Side-chain recognition of ribosomal protein uL22 by a minibinder

A phenylalanine lies exposed on a β-sheet of the bacterial large ribosomal subunit protein uL22, amid small and nonpolar side chains bordered by charged ones. This surface is the target of a 64-residue minibinder. All structures and outcomes here are computational predictions, and no effect on binding has been measured by experiment.

Target sequence: MPLRERGEALKNETPHTYALARARYVRMSPRKVRRVVDLIRGKSLEEARAILRYTPHRAARVVAKVLESAAANGINDDRKNMLEDRMYVKAAFVDEGPALKRALPRARGSAHMIKKRTSHITIVVGEKNG

Starting binder sequence: QELRYFFEIQRGDIIYYILITIEIEDDGTITIRVPISDNNGNRRTYVYTLGPDGSIEEEEEDDD

Predicted structure:
Amino acid sequence: MPLRERGEALKNETPHTYALARARYVRMSPRKVRRVVDLIRGKSLEEARAILRYTPHRAARVVAKVLESAAANGINDDRKNMLEDRMYVKAAFVDEGPALKRALPRARGSAHMIKKRTSHITIVVGEKNG
Amino acid sequence: QELRYFFEIQRGDIIYYILITIEIEDDGTITIRVPISDNNGNRRTYVYTLGPDGSIEEEEEDDD
């Protein structure tokens, strides 16, 4: 490990340890995804899992996948060695991705193109140490 | 190809969470996105586009 990382760990007990995961080009609008992400921001990993399991919105499945990937990245990275029972959702970002243009099936030509919005979803997990 | 950097900055009682993403497109265009949020629910995203010809375009995405 670089000396810089060791020095930071010694000066700050644990609030700098984090892991993240990101899903790009999700075919859902940012507004719809934010409804779900806002429910889990700040929650423990256990609470976030429960919220997503009982949330009937389509976005809950995608957000759950990103959450689990973020948790796995923290647990499985030997440099981080994060403890699952201390994890919480520290931050979450929903960014607008490129709009996909799509022709309507009954029409040809540009006059019948519609925009399908996409999202980029990032979940950052940290460890609780107060 | 995308590079990602996450920062946490505390200024008094406010904590800012910043994610910088850098995407390099096939034509050499570079898109840099800087979504910033704080622990009070305020959000803002800055987008910078660097053309392969050296042009620079900046915009702010208004998000609630």

The phenylalanine is target Phe93, initially covered by binder Phe6, Leu19 and Pro35. Each mutant is made from the parent sequence, the best binder so far, and compared with it.

1. The first mutant has valine in place of Glu2 and glycine in place of Glu8, both on the binder's first strand. Glu2 forms salt bridges with target Arg22 and Arg24, and Glu8 with target Lys90. The mutant scores below the parent sequence and is dropped. It has no reliably modeled placement, perhaps because it loses charge pairing at both ends of the strand.

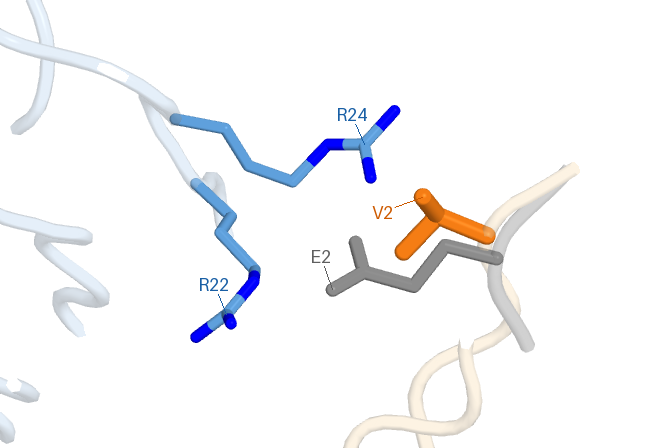
Valine in place of Glu2, overlaid on the parent pose, with the old side chain gray, the new one orange, and target Arg22 and Arg24 blue. Throughout, dashed lines are the polar contacts of just the one model drawn; some don't hold up in repeat predictions, and the text doesn't count them.

2. Tyrosine goes in place of Arg4, a first-strand residue pressed against the similarly charged target Arg22. Scoring above the parent sequence, this mutant succeeds it. The binder shifts and Tyr4 rests on target Leu20, suggesting that repulsion has been exchanged for nonpolar contact.

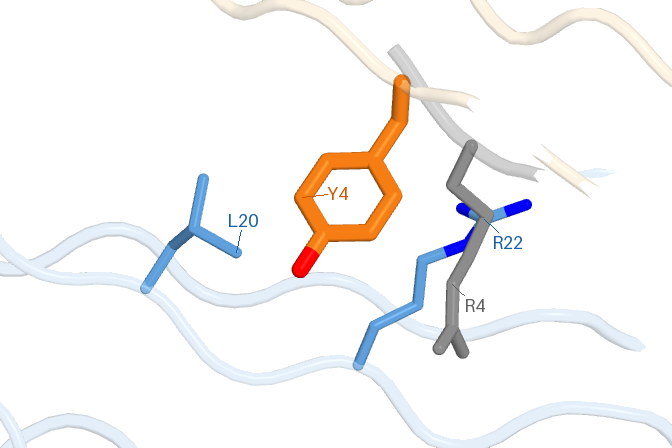
Tyrosine in place of Arg4, beside target Leu20 and Arg22.

3. Tyrosine in place of Leu3 accompanies methionine in place of Leu19. Binder Leu3 touches the target's own Leu3, while Leu19, on the second strand, lies against target Phe93 and Thr122. The pair scores below the parent sequence and is discarded. Its docking is uncertain; flexible methionine may fit less snugly than leucine, but either substitution could be responsible.

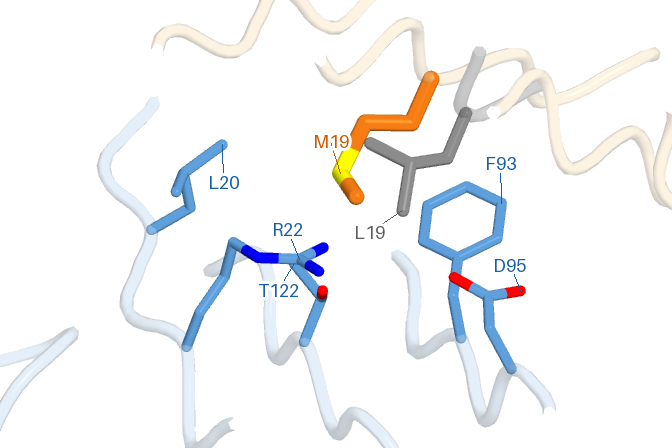
Methionine in place of Leu19, with target Leu20, Phe93 and Thr122.

4. This mutant carries leucine in place of Pro35 and glutamine in place of Asp63. The third-strand proline contacts target Phe93 and Asp95, and the aspartate, in the tail, grazes target Arg34. The mutant scores above the parent sequence, and both substitutions are kept. Leu35 retains the proline's partners and Gln63 hydrogen-bonds to target Arg34. Leucine generally suits a strand better than proline, though its share of the gain is unknown.

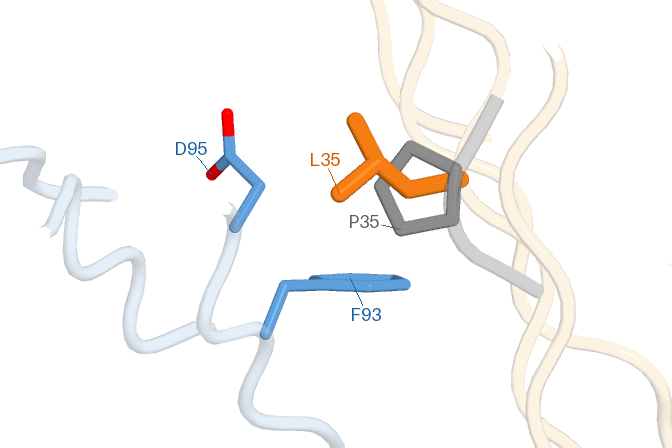
Leucine in place of Pro35, against target Phe93 and Asp95.

5. Isoleucine stands in place of Phe6, and glycine in place of Leu19. Phe6 contacts target Tyr18, Leu20, Lys90, Ala91, Phe93 and Val124, with a backbone hydrogen bond to Tyr18; binder Leu19 meets target Phe93 and Thr122. The result scores far below the parent sequence and is set aside. No dependable complex emerges, plausibly because shrinking both side chains hollows out the nonpolar center.

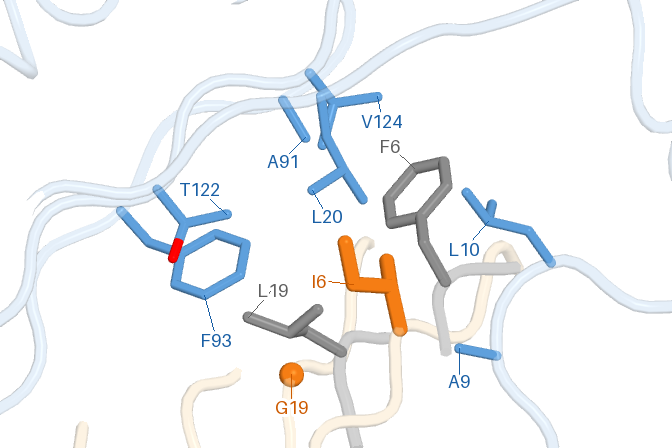
Isoleucine in place of Phe6 and glycine in place of Leu19, near target Phe93, Thr122 and Val124.

6. Glutamine is put in place of Glu61, a tail residue close to the like charge of target Glu96. The mutant scores about level with the parent sequence, which stays. Gln61 lies against that glutamate and hydrogen-bonds to its backbone, contacts that bring no evident gain in predicted binding.

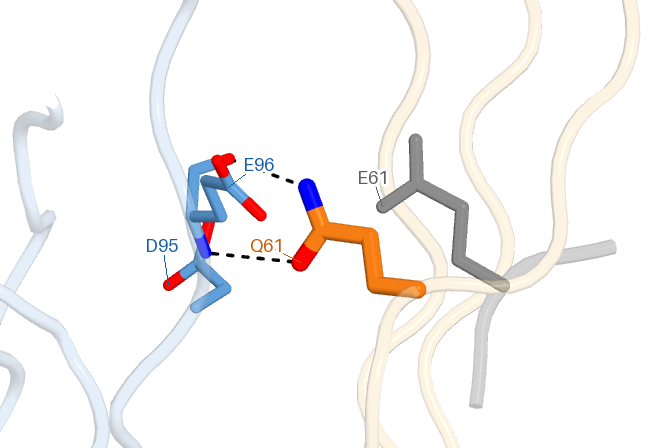
Glutamine in place of Glu61, beside target Asp95 and Glu96.

7. Alanine goes in place of Glu58, a fifth-strand residue with no lasting target contact. The two sequences score about alike, so the parent is retained. Ala58 also lacks a lasting contact, which may explain the indifference, although binder Asp64 gains a salt bridge to target Arg117.

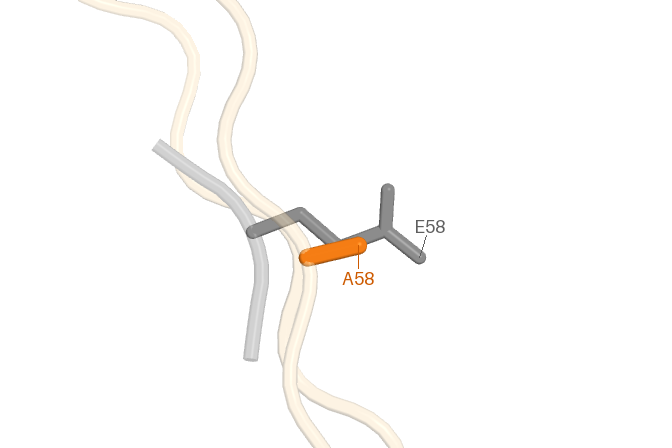
Alanine in place of Glu58, with no target residue near enough to draw.

8. Tryptophan in place of Phe7, phenylalanine in place of Ser37 and aspartate in place of Arg43 come together. Phe7 brushes target Asn12 and Thr14, Ser37 touches target Phe93, and Arg43 abuts target Arg34. The combination scores far below the parent sequence and is dropped. It cannot be placed with confidence. Added bulk may outweigh any relief of repulsion between the arginines, but the cause is unresolved.

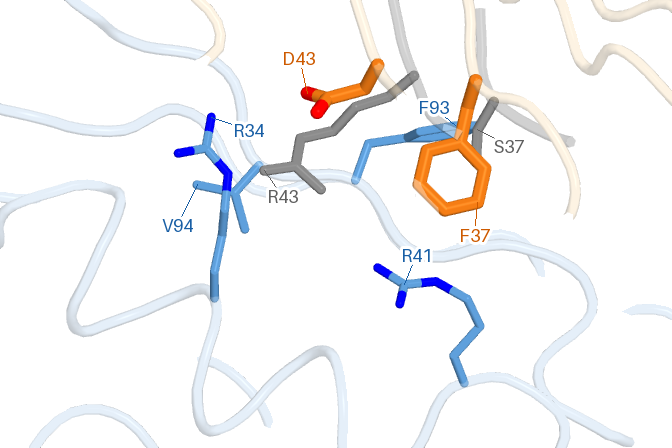
Phenylalanine in place of Ser37 and aspartate in place of Arg43, with target Arg34, Arg41 and Phe93.

9. The substitutions are tryptophan in place of Tyr5, tyrosine in place of Leu19 and valine in place of Glu23. Tyr5 skims target Leu10, and Leu19 meets target Phe93 and Thr122. Glu23 pairs with target Arg24 and hydrogen-bonds to target Tyr25. This mutant scores far below the parent sequence, which stands. The mutant's orientation is uncertain; crowding at position 19 and the lost salt bridge are both possible causes.

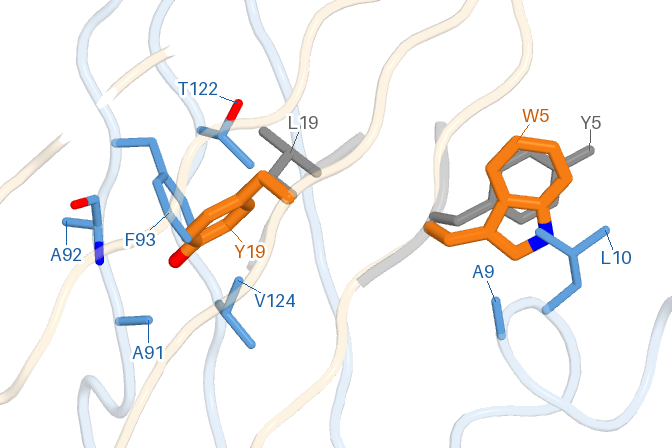
Tyrosine in place of Leu19 and tryptophan in place of Tyr5, overlaid on the parent pose near target Leu10, Phe93 and Thr122.

10. The first strand receives tyrosine in place of Glu2, isoleucine in place of Tyr4 and methionine in place of Phe6. On the target, the old residues respectively engage Arg22 and Arg24, Leu20, and the patch around Phe93. Scoring far below the parent sequence, the mutant is discarded. No trustworthy arrangement is found, perhaps because anchors along the strand are disturbed together.

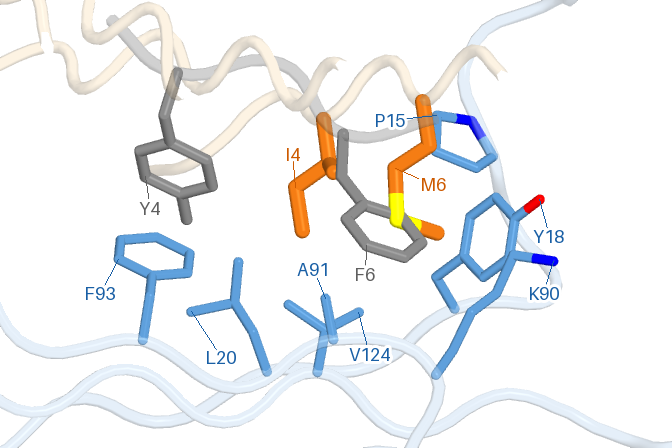
Methionine in place of Phe6 and isoleucine in place of Tyr4, with target Tyr18, Leu20 and Phe93.

11. The second strand takes tryptophan in place of Tyr17 and valine in place of Thr21. Tyr17 lies on target Lys90 and Ala91, while Thr21 scarcely reaches target Arg22. The mutant scores above the parent sequence and replaces it. Trp17 covers target Ala91 and Phe93, and Val21 rests against target Arg22. Together they probably extend the nonpolar packing enough to offset two losses: binder Glu2's packing against target Arg22 and binder Glu23's hydrogen bond to target Tyr25.

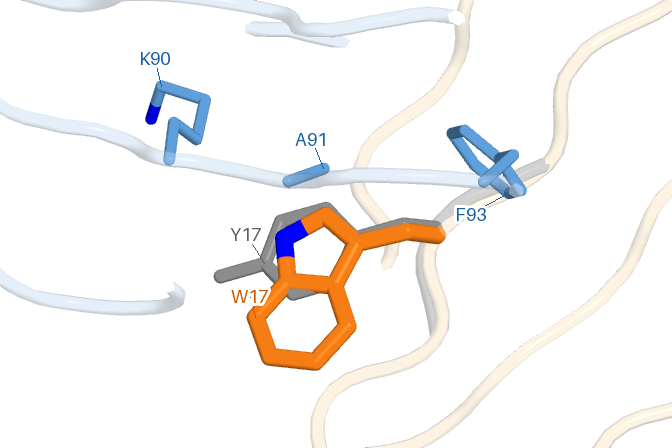
Tryptophan in place of Tyr17, with target Lys90, Ala91 and Phe93.

12. Leucine goes in place of Tyr4, which now spans target Leu20 and Arg22. The change scores below the parent sequence, so tyrosine stays. Leu4 touches only the arginine, suggesting that the ring's reach toward target Leu20 matters.

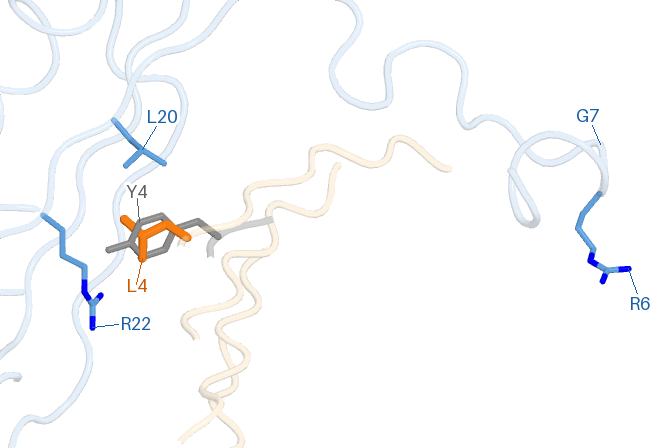
Leucine in place of Tyr4, near target Leu20 and Arg22.

13. Histidine stands in place of Phe6, whose target neighbors are Tyr18, Lys90, Ala91, Phe93 and Val124. This mutant scores far below the parent sequence and is rejected. Modeling gives it no assured position. A smaller, polar ring probably suits this largely nonpolar patch poorly.

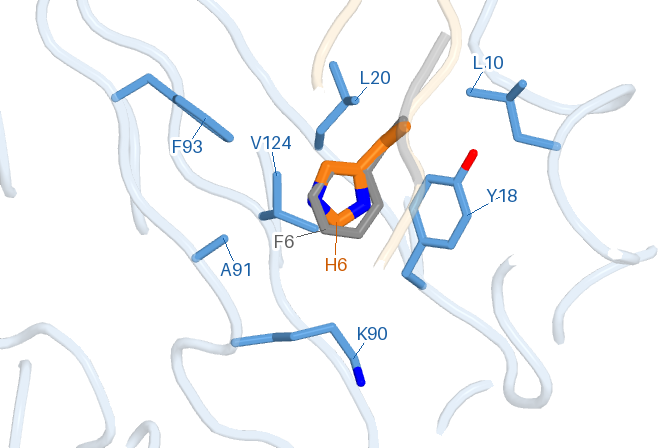
Histidine in place of Phe6, overlaid on the parent pose among target Tyr18, Phe93 and Val124.

14. Glutamate is put in place of Val21, which rests against target Arg22. The mutant scores far below the parent sequence, and valine is retained. Glu21 keeps the contact and adds a salt bridge to that arginine, but binder Arg33 loses its hydrogen bond to the backbone of target Glu96. That loss and the cost of stripping water from a carboxylate may exceed what the ion pair returns.

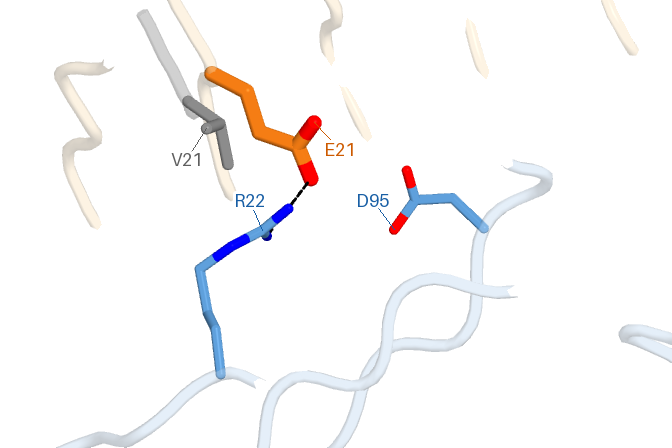
Glutamate in place of Val21, with target Arg22 and Asp95.

15. Phenylalanine in place of both Asn40 and Tyr46 joins glutamine in place of Glu61. None of the old residues holds a persistent target contact in this parent sequence. The mutant scores above it, and all three substitutions are kept. Gln61 lies against target Glu96 and hydrogen-bonds to its backbone, while binder Gln63 regains its hydrogen bond to target Arg34. Neither phenylalanine consistently touches the target, and Gln61 alone is neutral in mutant 6, so the contacts do not fully explain the gain.

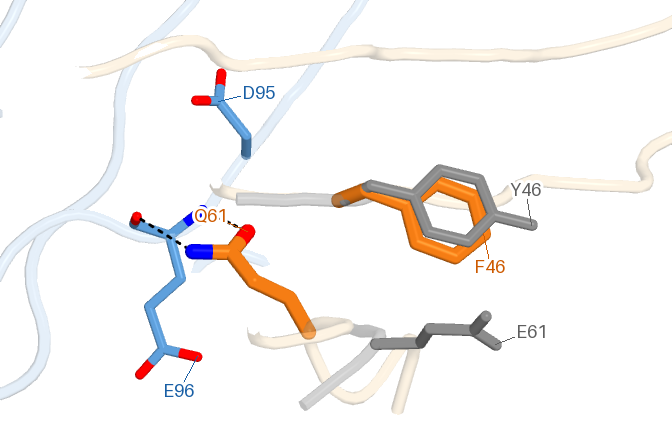
Glutamine in place of Glu61 and phenylalanine in place of Tyr46, with target Asp95 and Glu96.

16. Methionine goes in place of Phe6, still seated among target Tyr18, Lys90, Ala91, Phe93 and Val124. The mutant scores below the parent sequence and is dropped. Of those partners, Met6 keeps only Tyr18 and Lys90, suggesting that a slender nonpolar chain cannot replace the ring's broad face.

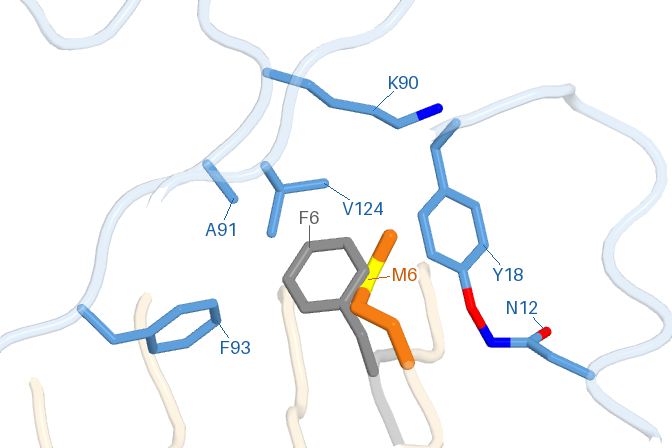
Methionine in place of Phe6, with target Tyr18, Lys90 and Phe93.

The best design is mutant 15, which also inherits the substitutions of mutants 2, 4 and 11. It scores far above the starting binder, and its interface is predicted with confidence.

Final binder sequence: QELYYFFEIQRGDIIYWILIVIEIEDDGTITIRVLISDNFGNRRTFVYTLGPDGSIEEEEQDQD

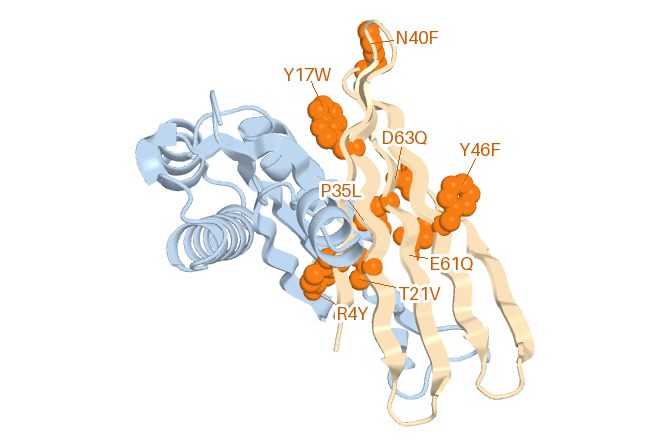
The final complex, with the target pale blue, the binder pale orange, and side chains that differ from the start as orange spheres.

The predictions favor broad nonpolar cover for target Phe93 and its neighbors. The clearest preferences in the binder are phenylalanine at position 6, tyrosine at 4 for target Leu20 and Arg22, and uncharged valine at 21. Binder Trp17, Leu19 and Leu35 complete the cover, although they are tested only in combinations.

At the rim, the favored design keeps binder Glu2, Glu8 and Glu23 opposite the target's basic residues, with binder Gln61 and Gln63 hydrogen-bonding to target Glu96 and Arg34; the evidence for each of these is weaker. The predictions argue against a polar or slender side chain at position 6, a shorter one at 4, and glutamate at 21, even though it forms a salt bridge.